# Nanobody variants against a probable dihydroneopterin aldolase

The target was the probable dihydroneopterin aldolase of Chlamydia pneumoniae.

Target sequence: MIAIERYQLIISKFRMWLFLGCSVEERHFKQPVLISVTFSYNEVPSACLSDKLSDACCYLEVTSLIEEIANTKPYALIEHLANELFDSLVISFGDKASKIDLEVEKERPPVPNLLNPIKFTISKELCPSPVLSA

Starting nanobody, numbered sequentially rather than by an antibody scheme: QVQLQESGGGLVQPGGSLRLSCAASGFTFSDYSMSWVRQAPGEGREWVSTILRILNKTYYADSVEGRFTIARDNVKNTLYLLMDSLKSDDTAVYYCARGTYDELQDGNAYWGQGTQVTVSS

The predicted pose of the binder on its target:
């Protein structure tokens, strides 16, 4: 029996206060949006062995990118916000992970009788670049 | 100490083109996202476009998408707005700003003095 090791870096429920929504009334005040990112690795990540920040998905850089994209414009839909975030995460970090998962959660949706937040998720398996110095 | 100076405004006929420039000083230009904002007579400020610092991603208001192009030159510390297919509704004072949409709304942005664009037949 072969044990399968799984490696993940998880940024869970990073809260942003954003102008978001389809109506002028909804966008008038910032609302809480929760953003979660998971980087998955099929093999031991280089950072586990090297202890070098350049080999890791730096979570300070990840959250900084999330803030920059999320603060850029007044998004109507969490689907579009999620897509813009995901594309930027793949461009910036896709060579360091085997899979990226993104979850965007509208914490206080204006939908009567809805008990839980509305979420949108994107998941993509990646083909990491060959190991190169850098 | 942050200074932003817009230029390139003027009078133009509908369908015409203009290029606005914004010279930046007093900060490391390449470290900041930059925006254009406009204000028509008697109206509030309207966000027009943003270019992000790291990925050079560009974003546009629906009213200008497809007609306007934001660009930056980090060597010359200059922000540009290339305006094509101008309409009378584009008449406004155009401001260069350091910041994104949310920073503009939060009062955390730095602004230039503006340049007048007038589209008239």
């Amino acid at each position: 029996m072969i044990a399968i090791e799984r490696y993940q870096l998880i940024i869970s429920k990073f809260r942003m206060w954003l102008f978001l929504g389809c109506s002028v009334e909804e966008r008038h005040f910032k609302q809480p949006v929760l953003i979660s990112v998971t980087f998955s690795y099929n093999e031991v990540p280089s950072a586990c062995l090297s202890d070098k920040l350049s080999d890791a998905c730096c979570y300070l850089e990840v959250t900084s990118l999330i803030e920059e994209i999320a603060n850029t414009k007044p998004y109507a839909l969490i689907e579009h916000l999620a897509n813009e975030l995901f594309d930027s995460l793949v461009i910036s970090f896709g060579d360091k992970a085997s899979k990226i998962d993104l979850e965007v959660e509208k914490e206080r949706p204006p939908v009567p009788n809805l008990l839980n937040p509305i979420k949108f998720t994107i998941s993509k398996e990646l083909c990491p670049s060959p190991v190169l110095s850098a | 100490q942050v200074q932003l100076q817009e230029s390139g405004g003027g009078l133009v006929q509908p369908g015409g083109s203009l290029r606005l420039s914004c010279a930046a000083s007093g900060f490391t230009f390449s470290d900041y996202s930059m925006s254009w904002v406009r204000q028509a007579p008697g109206e509030g400020r309207e966000w027009v476009s943003t270019i992000l610092r790291i990925l050079n991603k560009t974003y546009y208001a629906d009213s200008v998408e497809g007609r306007f192009t934001i660009a930056r030159d980090n060597v010359k510390n200059t922000l540009y707005l290339l305006m094509d297919s101008l309409k009378s509704d584009d008449t406004a004072v155009y401001y260069c700003a350091r910041g994104t949409y949310d920073e503009l709304q939060d009062g955390n942005a730095y602004w230039g003095q503006g340049t007048q664009v007038t589209v008239s037949s």

All structures and binding effects described here were computed, not measured.

## Step 1: L52->K

The binder bearing L52->K was predicted to fall far short of the incumbent, the best design so far, which here was the starting sequence. In CDR2, L52 had rested against target E68 and T72. With lysine, the binder could not be placed reliably, leaving no contacts to compare. A long, charged side chain may have been hard to accommodate there.

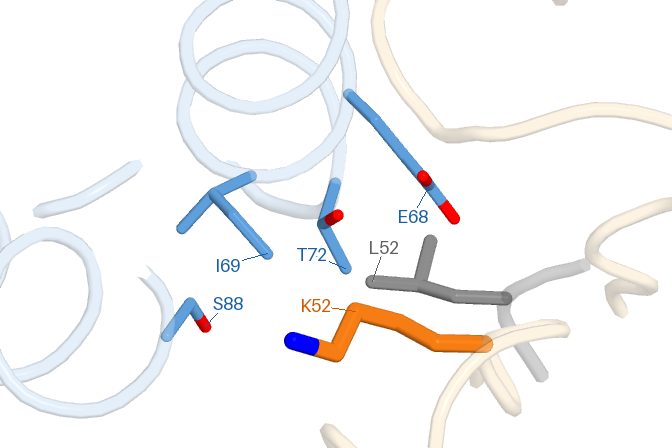
L52->K, with the old side chain in gray, the new one in orange, and target E68, I69, T72 and S88 in blue. Throughout, dashed lines are the polar contacts of just the one model drawn; the discussion ignores those that don't recur across predictions.

## Step 2: Q105->W

I read Q105->W as a loss for predicted binding. Q105, in CDR3, had lain against target loop residue F19. Tryptophan can pair well with phenylalanine, but this variant yielded no trustworthy complex, perhaps because the ring was too bulky.

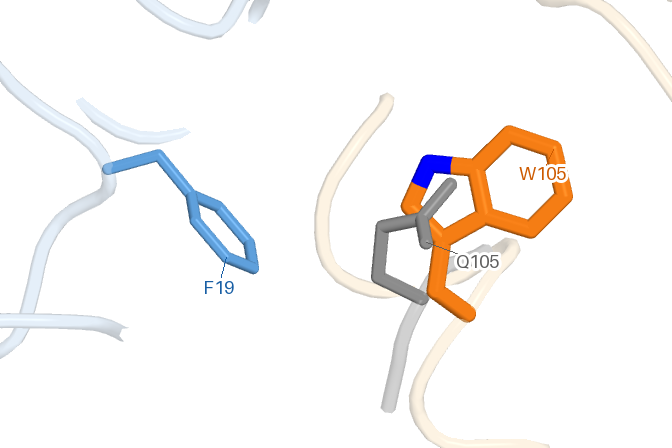
Q105->W beside target F19.

## Step 3: R53->Y and D102->S

Consider R53->Y with D102->S. Relative to the incumbent, predicted affinity rose, and both mutations were carried forward.

In CDR2, R53 had formed a salt bridge and a backbone hydrogen bond with target E68, and a hydrogen bond with S64. Y53 simply leaned on E68. In CDR3, S102 preserved the aspartate's contacts with target F19 and N71, including the backbone pairing with N71, and added hydrogen bonds to that residue's side chain and backbone. Binder K57 also reached target I69. A hydroxyl can donate a hydrogen bond where a carboxylate cannot, which may have helped, but neither mutation was tested alone.

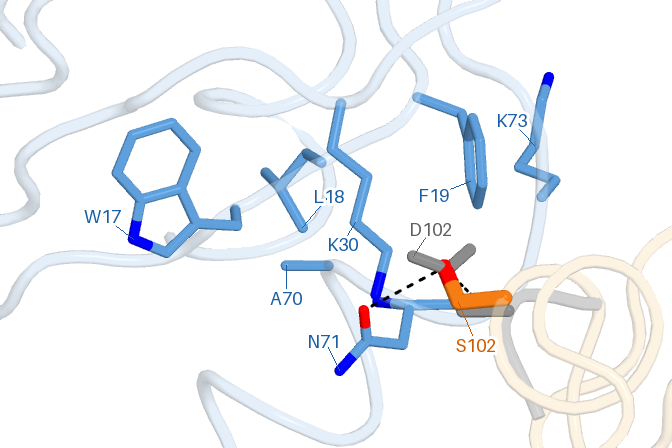
D102->S among target residues including F19, K30 and N71.

## Step 4: D106->Y

Versus the incumbent, D106->Y was predicted to bind worse. D106, in CDR3, had formed a salt bridge with target K30. Tyrosine still touched and hydrogen-bonded to the lysine, but offered no opposing charge. Binder S102 also lost its contact with target F19 and its side-chain bond to the N71 backbone, suggesting that the charge pair helped seat the loop.

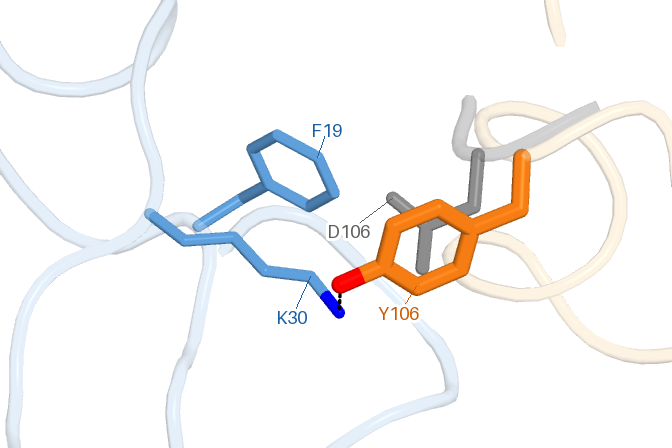
D106->Y with target F19 and K30.

## Step 5: S102->D and N108->H

The binder bearing S102->D and N108->H underperformed the incumbent in the predictions. The restored aspartate gained a salt bridge with target K30 but gave up serine's extra hydrogen bonds to N71. Binder T100 and Y101 lost their bonds to the N71 backbone too. Position 108, also in CDR3, had no lasting target contact as either residue. The thinner bonding around N71 seemed the likelier cause, though an indirect effect of histidine remained possible.

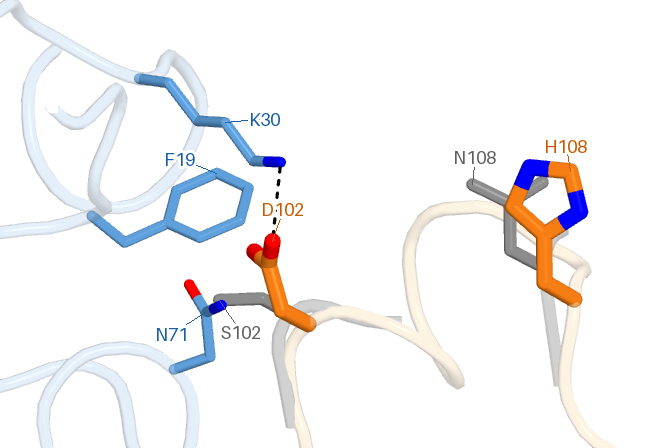
S102->D and N108->H, shown with target F19, K30 and N71.

## Step 6: L52->P

As I saw it, L52->P was a gain for predicted binding, and this variant became the incumbent. Leucine had touched E68, I69 and T72 on the target helix, whereas proline touched only I69. Binder L55 gained contact with target L65, while binder K57 left I69. The compact, rigid proline may have shaped CDR2 to fit the helix better.

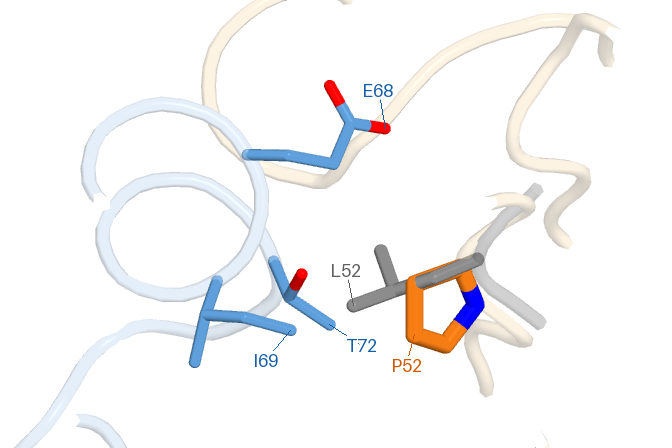
L52->P next to target E68, I69 and T72.

## Step 7: I54->R and L55->N

Take I54->R together with L55->N. Modelled affinity fell below the incumbent's. In CDR2, I54 had lain against target L65 and E68, and L55 against L65, S88 and I91. R54 retained its neighbors, reached S64 and formed a salt bridge with E68, but N55 offered only a hydrogen bond to S88. Gains elsewhere, including a salt bridge from binder K57 to target D87, did not rescue the pair. Target L65 and I91 probably preferred nonpolar partners, although the cost could not be assigned to either mutation.

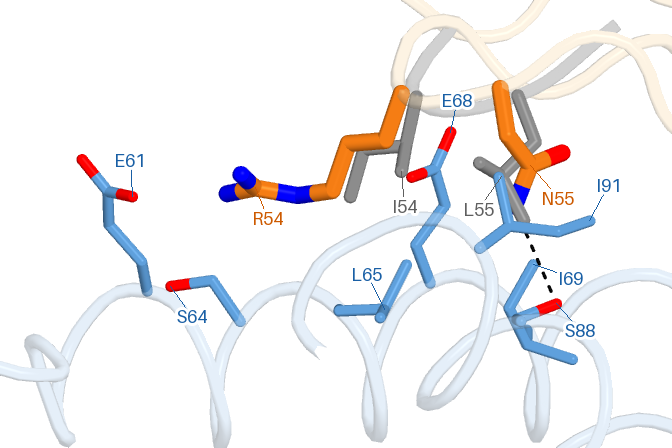
I54->R and L55->N with target residues including L65, E68, S88 and I91.

## Step 8: P52->L and T58->A

Against the incumbent, P52->L with T58->A was computed to bind worse. Leucine recovered its contacts with target E68 and T72, but binder L55 lost target L65 and binder T100 lost target T72. Position 58, in CDR2, made no persistent contact before or after. The result agreed with the earlier preference for proline, though T58->A could have contributed.

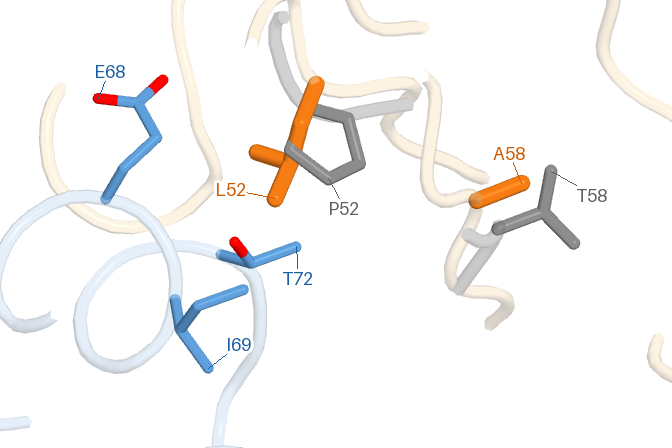
P52->L and T58->A, shown with target E68, I69 and T72.

## Step 9: Y53->T

The binder bearing Y53->T was predicted to perform much like the incumbent, so Y53 stayed. Threonine remained against target E68 and added hydrogen bonds to it. Nearby, binder I54 traded target E68 for S88 and I91, while binder L55 lost L65 and S88. These gains and losses may have cancelled.

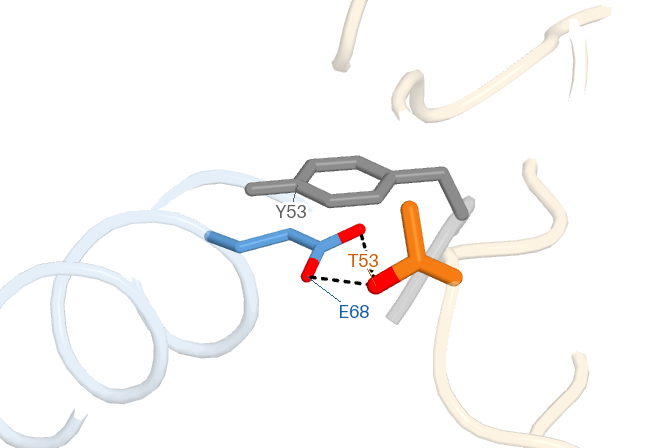
Y53->T beside target E68.

## Step 10: P52->D and E103->D

To my eye, P52->D with E103->D was a non-event for predicted binding, and neither was kept. D52 touched target I69 as proline had, while position 103 in CDR3 had no stable contact either way. Binder K57 gained a salt bridge to target D87 and a hydrogen bond to S88, and binder Y59 lost its hydrogen bond to target E84. Tolerance of aspartate hinted that compactness mattered more at 52 than the proline ring itself.

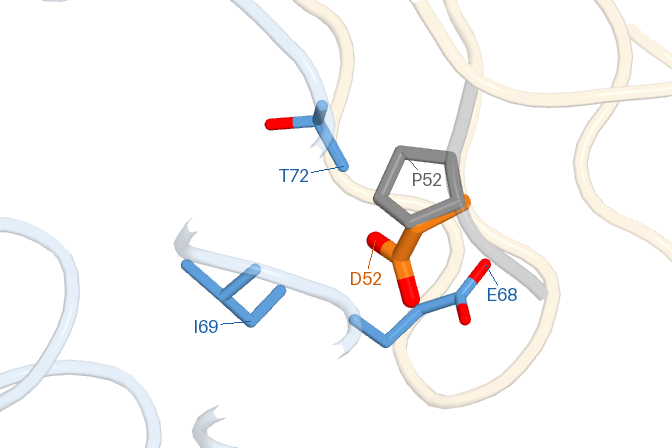
P52->D near target E68, I69 and T72.

## Step 11: S33->Y

Consider S33->Y. Predicted affinity dropped far below the incumbent's. S33, in CDR1, had hydrogen-bonded to target E68, and no dependable binding arrangement emerged with tyrosine. Its hydroxyl lies much farther from the backbone, so it plausibly both missed that bond and crowded the helix.

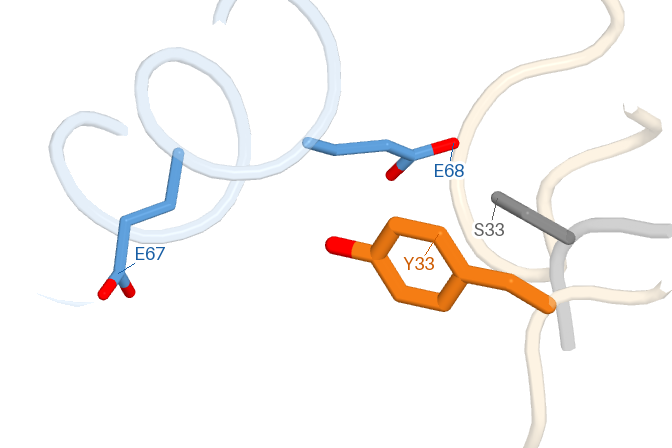
S33->Y with target E67 and E68.

## Step 12: S33->Y and L55->F

Versus the incumbent, S33->Y with L55->F was predicted to bind far worse. S33 had bonded to target E68, and L55 had covered L65, S88 and I91, but the new complex was too uncertain to interpret. Because S33->Y alone had caused a large loss, this step said little about phenylalanine at 55.

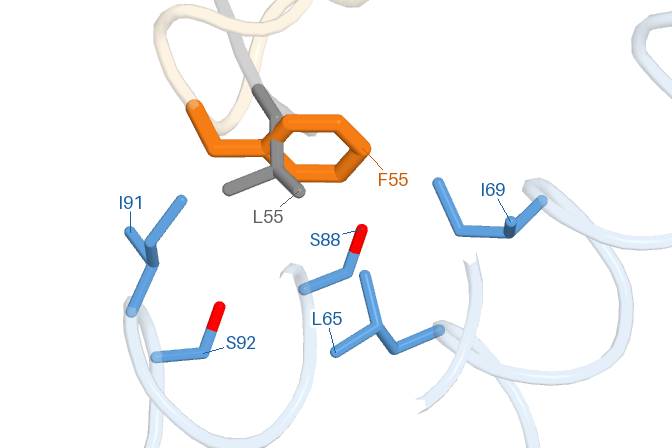
L55->F among target L65, I69, S88, I91 and S92.

## Step 13: S102->M

The binder bearing S102->M trailed the incumbent in predicted binding. Methionine touched target F19, K30 and N71 and preserved the backbone pairing with N71, but lacked serine's side-chain hydrogen bonds. Binder Y101 also lost contact with F19. Extra nonpolar bulk apparently could not replace the hydroxyl.

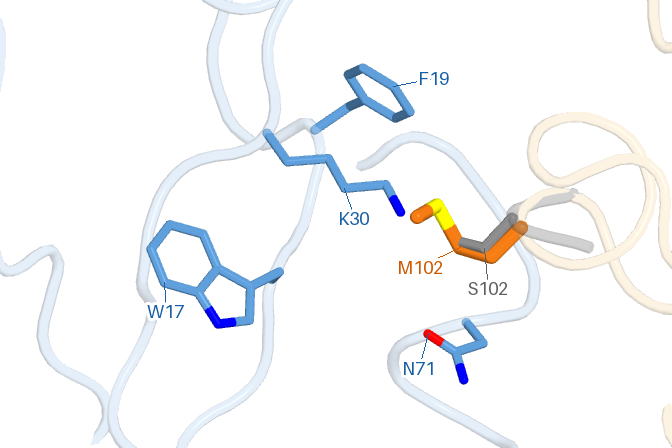
S102->M with target W17, F19, K30 and N71.

## Step 14: S102->Q

I judged S102->Q a loss for modelled binding. Glutamine reached target L18 and hydrogen-bonded to the F19 backbone, yet it too forfeited serine's side-chain bonds to N71. Among other shifts, binder Y101 lost target F19, and binder Y59 no longer rested against target E84. Polarity alone seemed insufficient, as the position appeared to need a short donor.

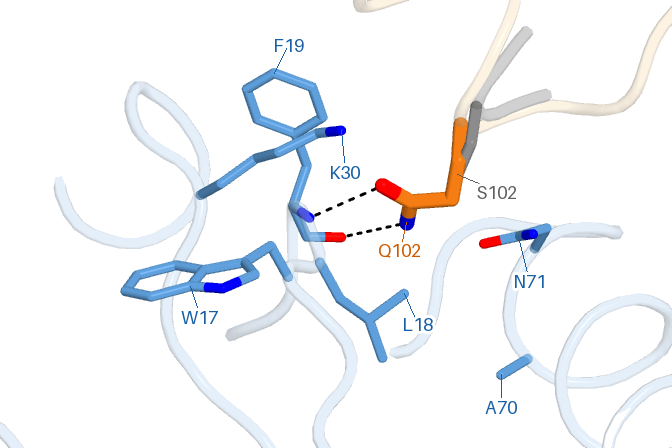
S102->Q among target residues including L18, F19 and N71.

## Step 15: Y101->S

Take Y101->S. Predicted affinity rose slightly over the incumbent's, and the mutation was kept. In CDR3, Y101 had contacted target F19, K73 and P74, with backbone hydrogen bonds to N71 and T72. Serine retained only the K73 contact and the T72 bond. Elsewhere, binder Q105 gained a hydrogen bond to the target R27 backbone, and binder I54 and L55 reached target S64 and I69, respectively. Removing the ring may have let the loops settle a little better.

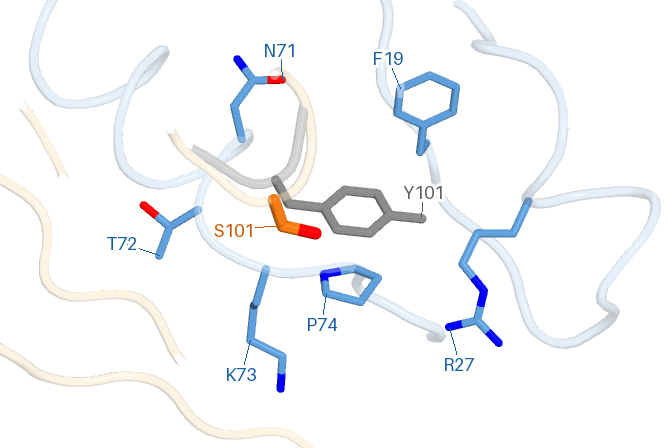
Y101->S with target F19, R27, N71, T72, K73 and P74.

## The best design and the target's preferences

The best design combined L52->P, R53->Y, Y101->S and D102->S. Its predicted binding was far better than the starting design's, and its interface was modelled with moderate confidence.

Final sequence: QVQLQESGGGLVQPGGSLRLSCAASGFTFSDYSMSWVRQAPGEGREWVSTIPYILNKTYYADSVEGRFTIARDNVKNTLYLLMDSLKSDDTAVYYCARGTSSELQDGNAYWGQGTQVTVSS

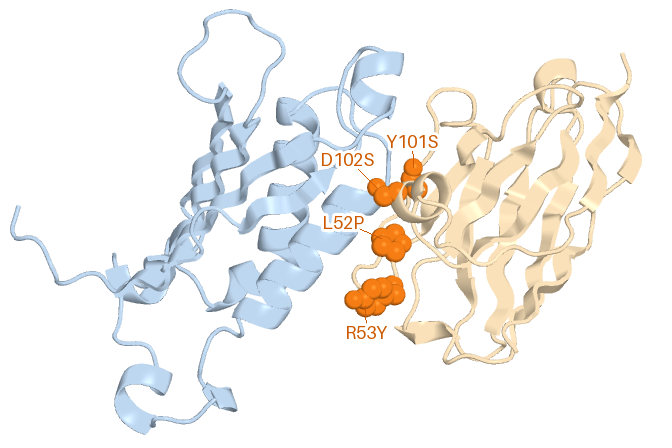
The whole final complex, with the target in pale blue, the binder in pale orange, and side chains that differ from the start as orange spheres.

Along the target helices, the predictions favored serine at binder position 33 to bond with E68, a compact residue at 52 against I69, and nonpolar residues at 54 and 55 over L65, I69 and I91. Position 53 accepted tyrosine or threonine. Binder W47, T50, K57, Y59 and T100 also supported the interface, around target N71 to P74 and E84, but were never varied.

In CDR3, the predictions favored backbone pairing from positions 101 and 102 to target T72 and N71. Serine was slightly preferred at 101, and its short hydroxyl looked best suited to 102. Glutamine at 105 beside target F19 and aspartate at 106 opposite target K30 completed the site.

The predictions weighed most heavily against tyrosine at binder position 33 and lysine at 52. They also disfavored making both 54 and 55 polar, lengthening 102, and placing large aromatic residues at 105 or 106.